Replacements in a minibinder modelled against a tryptophan synthase alpha chain

A methionine in a proline-containing loop lay at the centre of the site examined on the target, the tryptophan synthase alpha chain from the Parcubacteria group. A 93-residue minibinder laid two helices across this loop and the surface around it. All structures were modelled, and every outcome was predicted from them rather than measured.

Target sequence: MTDSNKAKRAAVRDSGRVSQRGGARGSAPAAAGDSDAQNPYRANEPLFMAHMIAGYPTISDAEKVAEGLGKGGADIIELQIPFSDPMADGPTIAVACEDALKAGATVASSLTLLSKVSRLGKPVAVMSYLNPVFRKGIPNFVKTIRDAGASALIVPDCPFDSEEGRALLDACKENDIFFVPVVSPGVPKERLEQLAKDSRGFVYCTSRQGITGANSKFAQDLFDFVAELKSIFKLPIAVGFGVRSRDDVATLSKHADIVIAGSVFVNAVKTGGASSIEKTVRELLG

Starting binder sequence: MSLREQLESIYAELEEEVYRVQQIYIELQFMYIRLGDDMDEDDKKLAEKARIDIKRGYHILYNIEQLLEHPNDELSRKVIKQAKEEVEILKGI

This is the structural model for those sequences.
């Protein structure tokens, strides 16, 4: 199997960072049938995905946030379209989505930002809840994000086997967008195997993880589940919950192919503004 | 129990109830997408109640997170009381 990441995209990297991810996004134009050469989410080393909310803290500042994420060393940007009912998000992200909407963010302004973010030269995964996608029309939404430069779509409240999920899967296949499965611990193996048949790109692994007083931050059960997902899907596994520090990134990088951080950037913006984001990414990546 | 321990305990309980009601709300949203105005009136009322109650739950969870980072005893006592009330409201769904 040939490594699909032959060439490193131009990015600012701190000298001596231990967690530096040198995943070169390399996809030569495929010889017929080599789909792995076209997967920007696969690399020999763990990748770092930085989550952001379109229009947070404001529409104009969100572009600066995206620039800071890229300059700080993010390998992938996850761009969330803010929605009023963020049913799969935690409290920090949910409140930030509410703030973006109050600041005037819309689906249209989010798609405008997507075009700007995609020109940073990083793969962009769009995250949206189903309702905004459905209201725009599933085929139209998928084509629009592809034309704006997205390579993946995450719809956490839409199961693959629903009528809407099948429509999304078809539209994503037609438009060269990865429709990313969202899975959590406790999903039966037979269900995971069924999802794997239609899955491309990567797998988004979530966990319901509350605040605890326990000393252990990441349970071995999570790592066992990630290993199971790798075996079943044969795709990169992305994990992102509770990431607040360099140690968190380092720990997750030993087990996951993609480490996702989001709420840490929302919090950084609140205390230091959009200009603090580049430094925050560098601190996480070391 | 200390106030910090009380905040952590009620956070876990509230988060579990918010998650449970979210699953109900997701099912109601799928029904609305398919049925629109033909959706049963009791289900419409439940969806609106769940939406409001979940959103309030999120704000309480967010406030607890802030108090765990920046302690304030008076506000902690108020938020613990609000969280306990919210848990009971959500259990009614």
């Amino acid at each position: 199997m040939t490594d699909s990441n032959k060439a490193k995209r131009a990015a600012v990297r701190d000298s001596g960072r231990v967690s530096q991810r040198g995943g070169a996004r390399g996809s030569a134009p495929a010889a017929a049938g080599d789909s792995d050469a076209q997967n920007p989410y696969r690399a020999n080393e763990p990748l770092f995905m930085a989550h952001m909310i379109a229009g947070y803290p404001t529409i104009s500042d969100a572009e600066k946030v995206a620039e800071g994420l890229g300059k700080g060393g993010a390998d992938i940007i996850e761009l969330q379209i803010p929605f009023s009912d963020p049913m799969a998000d935690g409290p920090t992200i949910a409140v930030a989505c509410e703030d973006a909407l109050k600041a005037g963010a819309t689906v249209a302004s989010s798609l405008t930002l997507l075009s700007k973010v995609s020109r940073l030269g990083k793969p962009v995964a769009v995250m949206s809840y189903l309702n905004p996608v459905f209201r725009k029309g599933i085929p139209n939404f998928v084509k629009t994000i592809r034309d704006a430069g997205a390579s993946a779509l995450i719809v956490p409240d839409c199961p693959f086997d629903s009528e809407e999920g099948r429509a999304l899967l078809d539209a994503c296949k037609e438009n060269d967008i990865f429709f990313v499965p969202v899975v959590s611990p406790g999903v039966p193996k037979e269900r995971l195997e069924q999802l794997a048949k239609d899955s491309r790109g990567f797998v988004y692994c979530t966990s319901r993880q509350g605040i605890t007083g326990a000393n252990s931050k990441f349970a071995q059960d999570l790592f066992d589940f990630v290993a199971e997902l790798k075996s079943i899907f044969k795709l990169p596994i992305a994990v992102g919950f509770g990431v607040r520090s360099r140690d968190d990134v380092a720990t997750l990088s030993k087990h996951a192919d993609i480490v996702i951080a989001g709420s840490v950037f929302v919090n950084a913006v609140k205390t230091g503004g959009a200009s603090s984001i580049e430094k925050t990414v560098r601190e996480l990546l070391g | 129990m200390s106030l910090r321990e009380q905040l952590e305990s009620i956070y876990a309980e509230l988060e579990e109830e918010v998650y449970r009601v979210q699953q109900i709300y997701i099912e109601l949203q799928f029904m609305y997408i398919r049925l629109g105005d033909d959706m049963d009136e009791d289900d419409k009322k439940l969806a609106e109640k769940a939406r409001i109650d979940i959103k309030r739950g999120y704000h309480i969870l967010y406030n607890i997170e802030q108090l765990l980072e920046h302690p304030n005893d008076e506000l902690s006592r108020k938020v613990i009381k609000q969280a306990k009330e919210e848990v009971e409201i959500l259990k009614g769904i």

Each mutant carried one replacement in the binder and was compared with the template, meaning the best design up to that point.

Once phenylalanine 30 was changed to tyrosine in the first helix, predicted affinity was essentially unchanged. Phe30 had rested against target Leu130, Asp157, Pro159 and Glu164. Tyr30 exchanged Asp157 for Ser162 and formed a hydrogen bond to Glu164, which may only have repaid the cost of removing water from the hydroxyl. The starting design remained the template.

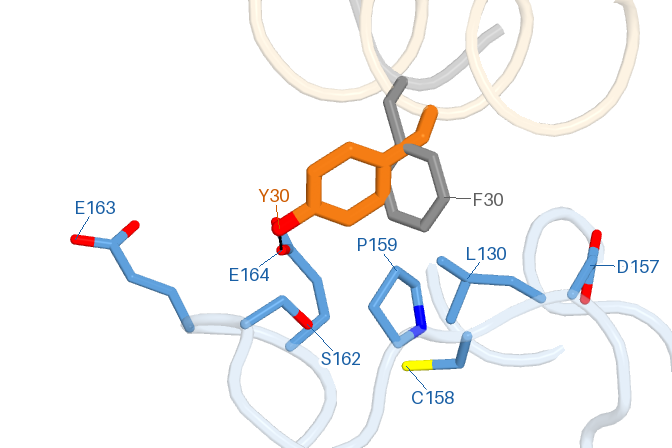
Phenylalanine 30 (gray) to tyrosine (orange), with target residues including Leu130, Pro159, Ser162 and Glu164 in blue. Dashes in these pictures mark polar contacts in a single prediction; the text counts only contacts that most of the models share.

The replacement of isoleucine 26 by methionine, one turn earlier, retained the template's computed affinity and was not adopted. Both side chains touched target Met87, the central methionine. The longer one also reached target Asp157, while binder Tyr62 lost contact with target Thr92.

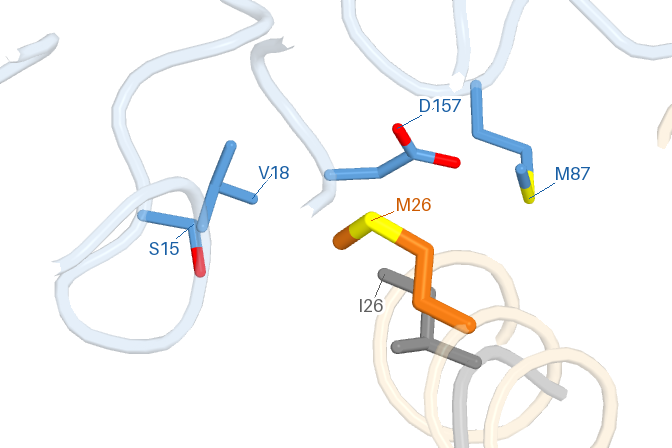
Isoleucine 26 to methionine, beside target Met87 and Asp157.

Carrying glutamate 65 to aspartate in the second helix, the modelled complex appeared less stable than the template. Glu65 had lain against target Pro91 and Ile211 and hydrogen-bonded to Thr92. Aspartate, shorter by a methylene, might not reach that threonine, but the mutant could not be placed reliably, so its contacts were unknown. Glu65 was kept.

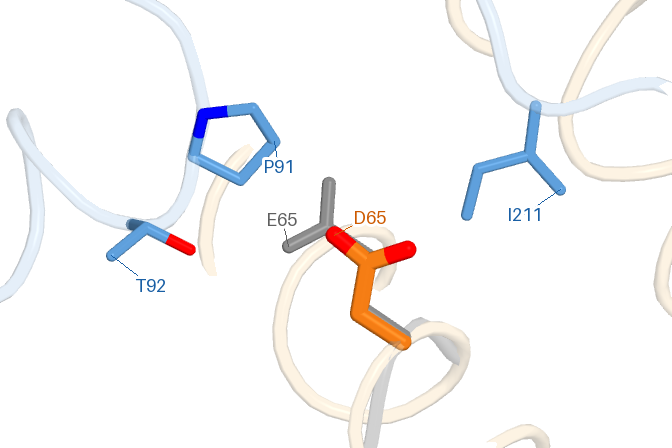
Glutamate 65 to aspartate, with the mutant superimposed on the template's pose near target Pro91, Thr92 and Ile211.

With tyrosine 25 to methionine in the first helix, predicted affinity was much higher. Tyr25 had contacted target Asp85 and Met87, with a hydrogen bond to the aspartate, whereas Met25 touched only Met87. Binder Ile26, Gln29 and Lys55 gained contacts with target Asp157, Met87 and Glu98, respectively, and binder Gln22 lost its hydrogen bond to the Met87 backbone. A flexible, nonpolar chain in place of the rigid ring plausibly let both helices settle around the loop. This mutant became the template.

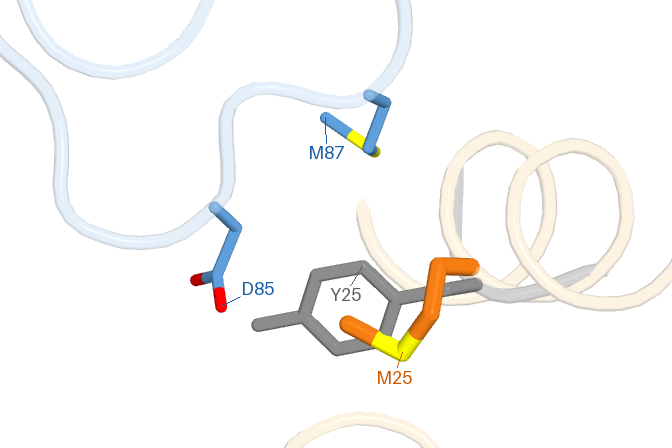
Tyrosine 25 to methionine, with the earlier binder superimposed on the new pose beside target Asp85 and Met87.

Glutamine 23 to methionine, in the same helix, diminished the computed affinity and was set aside. Either side chain only grazed target Met87, and binder Gln22 recovered its hydrogen bond to that residue's backbone. These contacts did not explain the loss.

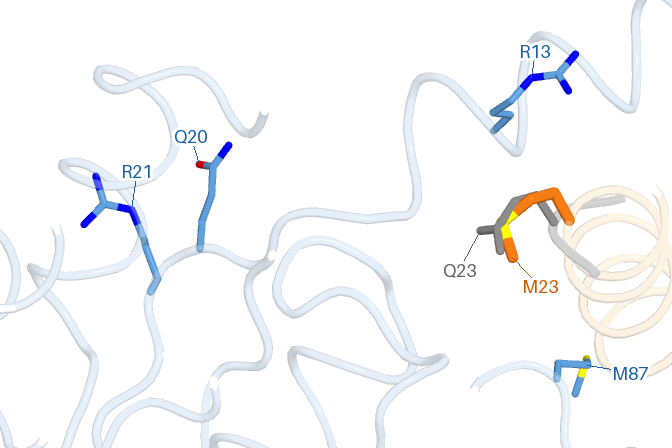
Glutamine 23 to methionine, with target Arg13, Gln20, Arg21 and Met87.

The modelled complex carrying aspartate 40 to leucine appeared as stable as the template. Neither residue at this binder loop position made lasting contact with the target, so the added hydrophobic surface presumably had no partner. Asp40 stayed.

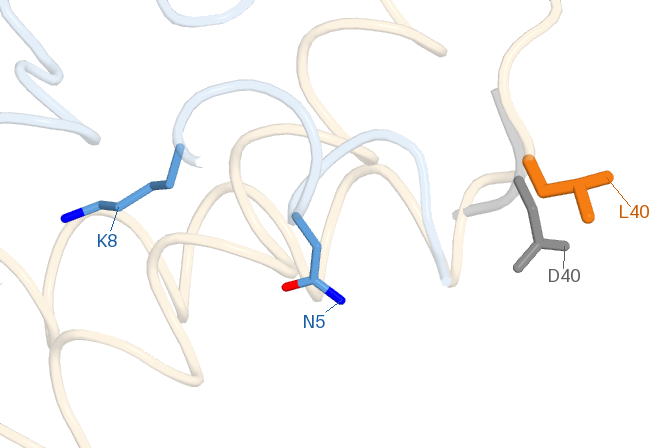
Aspartate 40 to leucine, with target Asn5 and Lys8.

Once isoleucine 24 was changed to alanine, expected affinity was lower. Neither residue engaged the target steadily, but the neighbouring Met25 lost its contact with target Met87. Ile24, which was kept, may therefore have helped to hold the first helix in position from outside the interface.

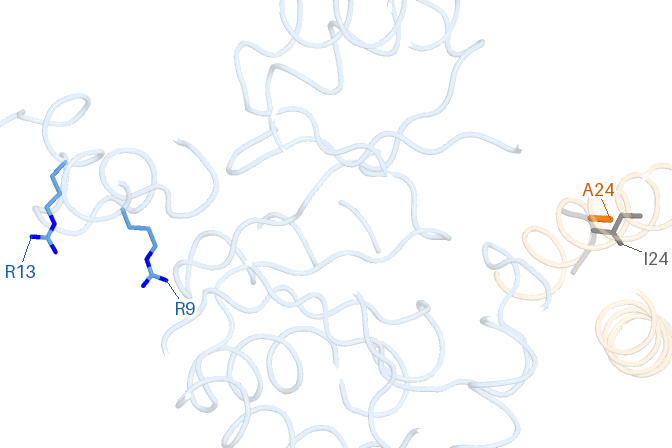
Isoleucine 24 to alanine, with target Arg9 and Arg13.

For glutamate 16 to arginine, earlier in the first helix, predicted affinity fell below that of the template. Glu16 had formed a salt bridge with target Arg208, whereas Arg16 found no stable partner. Reversing the charge removed an attraction and probably introduced repulsion, and the glutamate was retained.

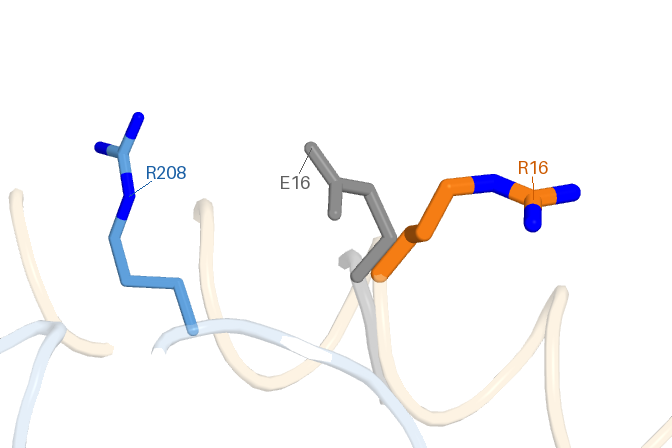
Glutamate 16 to arginine, with target Arg208.

Carrying isoleucine 26 to valine, the complex was predicted to be about as stable as the template, which stayed in place. The smaller side chain gave up target Asp157 but still met Met87. Together with the methionine mutant at this position, this suggested that several nonpolar residues could serve against Met87 and that reaching Asp157 added little.

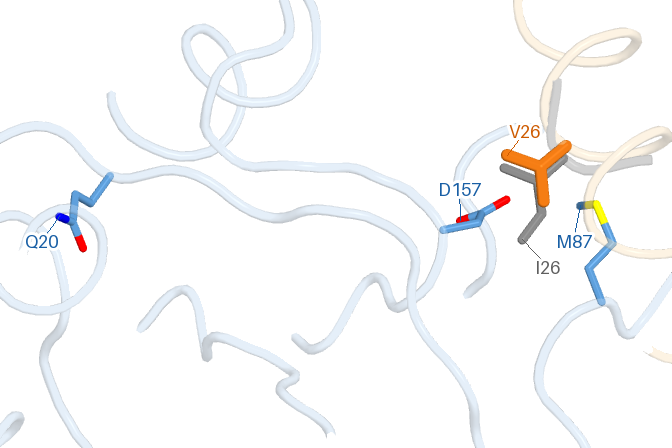
Isoleucine 26 to valine, with target Gln20, Met87 and Asp157.

With phenylalanine 30 to leucine in the sequence, computed affinity was higher. In the template, Phe30 had touched target Leu130, Cys158, Pro159 and Glu164, and Leu30 kept only Pro159. Since tyrosine had earlier done no better than phenylalanine, a smaller aliphatic group may have suited this partly acidic patch better than either ring, although the contacts alone did not account for the gain. Leu30 joined Met25 in the template.

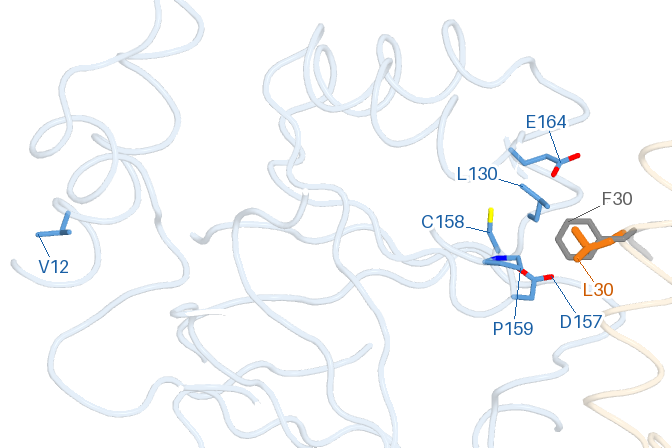
Phenylalanine 30 to leucine, with target Leu130, Cys158, Pro159 and Glu164.

Tyrosine 58 to phenylalanine, in the second helix, reduced the predicted affinity and was not carried forward. Tyr58 had sat against target Pro86, Pro91 and Ala94, and Phe58 added Asp89 and Gly90. Hydrogen bonds also appeared from binder Gln22 to the backbone of target Pro86 and Asp89, and from binder Gln29 to target Asp85. These additions left the decline unexplained.

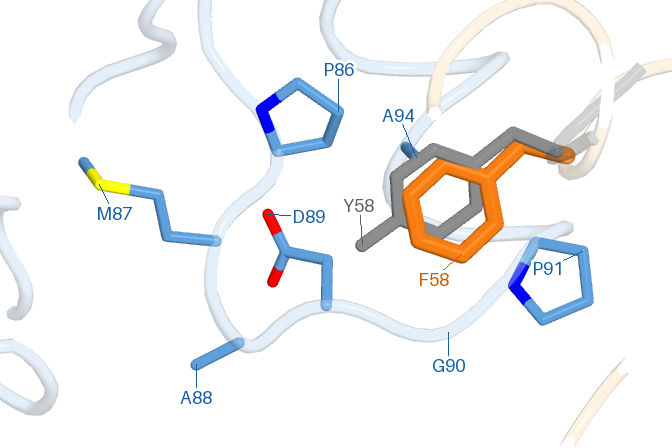
Tyrosine 58 to phenylalanine, with target Pro86 through Pro91 and Ala94.

Carrying tyrosine 58 to leucine, the modelled complex appeared far more stable than the template. Leu58 preserved the contacts with target Pro86, Pro91 and Ala94 and added Gly90. Binder Gln22 and Gln29 gained the same hydrogen bonds as in the phenylalanine mutant, so those bonds alone could not explain the improvement. Shape was the likelier cause, with a compact, branched side chain fitting between the prolines better than a flat ring with or without its hydroxyl. This mutant became the template.

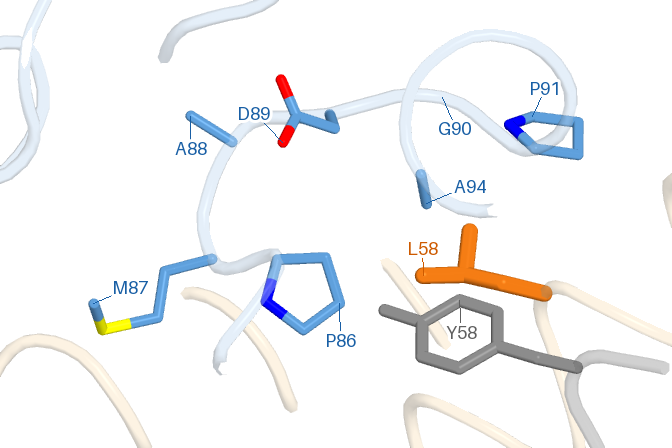
Tyrosine 58 to leucine, with target Pro86 through Pro91 and Ala94.

Once tyrosine 19 was changed to phenylalanine in the first helix, expected affinity stayed about the same. Tyr19 had only brushed target Arg208, and Phe19 leaned on it more fully. Neither that contact nor the hydroxyl seemed to matter much, and Tyr19 was kept.

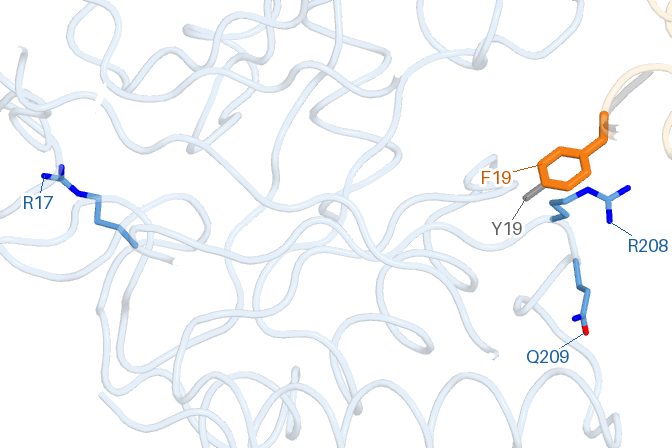
Tyrosine 19 to phenylalanine, with target Arg17, Arg208 and Gln209.

Methionine 31 to aspartate preserved the computed affinity and left the template as it was. This first-helix position had no persistent target contact before or after, which probably explained its tolerance of a new charge.

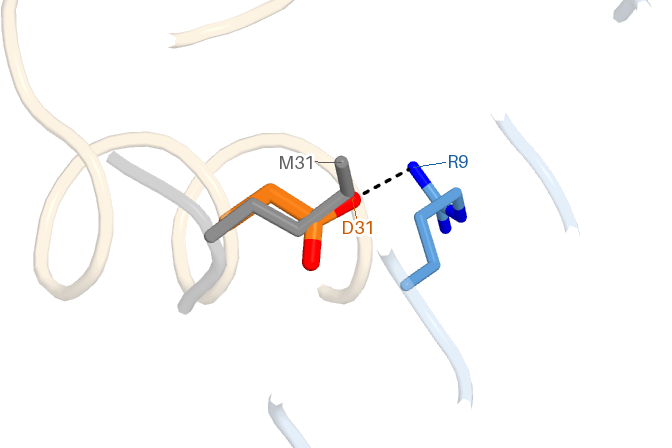
Methionine 31 to aspartate, with target Arg9.

With aspartate 42 to methionine, near the start of the second helix, the modelled complex matched the template in stability. Neither side chain held a contact with the target, and the replacement was not taken up.

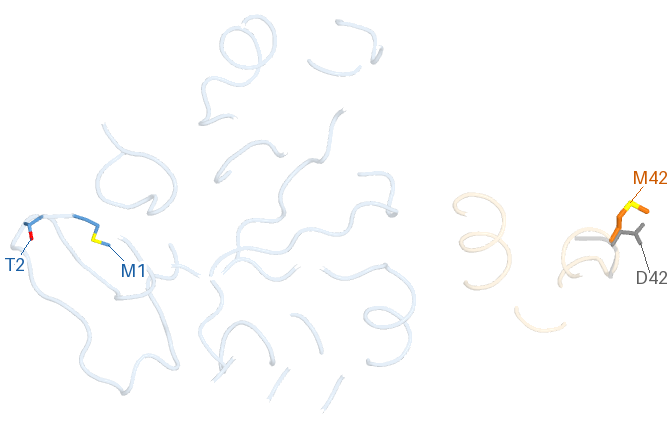
Aspartate 42 to methionine, with target Met1 and Thr2.

After glutamate 27 was changed to aspartate in the first helix, predicted affinity was about the same. Unlike Glu65, this glutamate had no steady target partner to lose on shortening, and the aspartate acquired none. Glu27 remained.

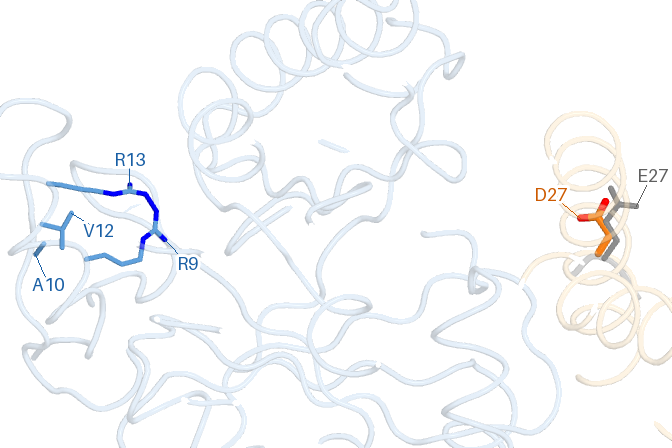
Glutamate 27 to aspartate, with target Arg9, Ala10, Val12 and Arg13.

The best design overall combined tyrosine 25 to methionine, phenylalanine 30 to leucine and tyrosine 58 to leucine. It was predicted to bind far more strongly than the starting design, and its interface was modelled with confidence.

Final binder sequence: MSLREQLESIYAELEEEVYRVQQIMIELQLMYIRLGDDMDEDDKKLAEKARIDIKRGLHILYNIEQLLEHPNDELSRKVIKQAKEEVEILKGI

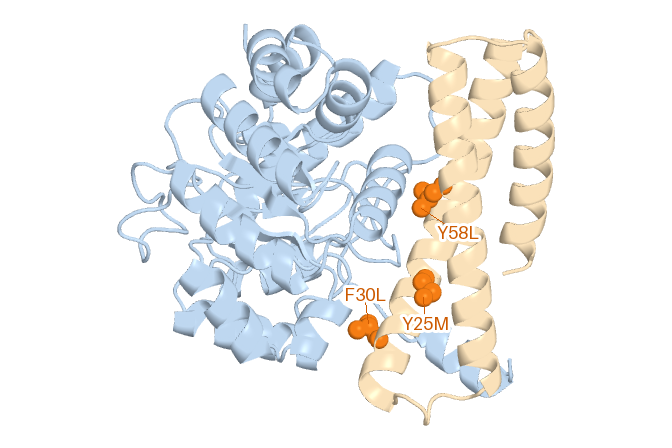
The whole final complex, with the target in pale blue, the binder in pale orange and the side chains that differ from the start as orange spheres.

Taken together, the predictions favored medium-sized, nonaromatic hydrophobic side chains at three binder positions: Met25 against target Met87, Leu30 against target Pro159, and Leu58 among target Pro86, Gly90, Pro91 and Ala94. Binder position 26 accepted isoleucine, valine or methionine against Met87. In the final model, binder Ile33 covered target Leu130 and Phe134, and binder Leu61 and Tyr62 covered target Pro91, although these positions were not varied.

Around this core, the predictions favored polar side chains long enough to reach their partners, notably binder Glu65 at target Thr92. They also preferred glutamate to arginine at binder position 16, although its salt bridge to target Arg208 was not among the final contacts. Untested polar contacts ran from binder Gln22 and Lys55 to the backbone of the target loop, from Gln29 and Arg51 to target Asp85, from Arg34 to target Glu164, from His59 to target Glu98, and from Glu69 to target Arg244. The models argued against the aromatic rings tried at binder positions 25, 30 and 58, a positive charge at 16, methionine at 23, and shortening of Ile24 or Glu65.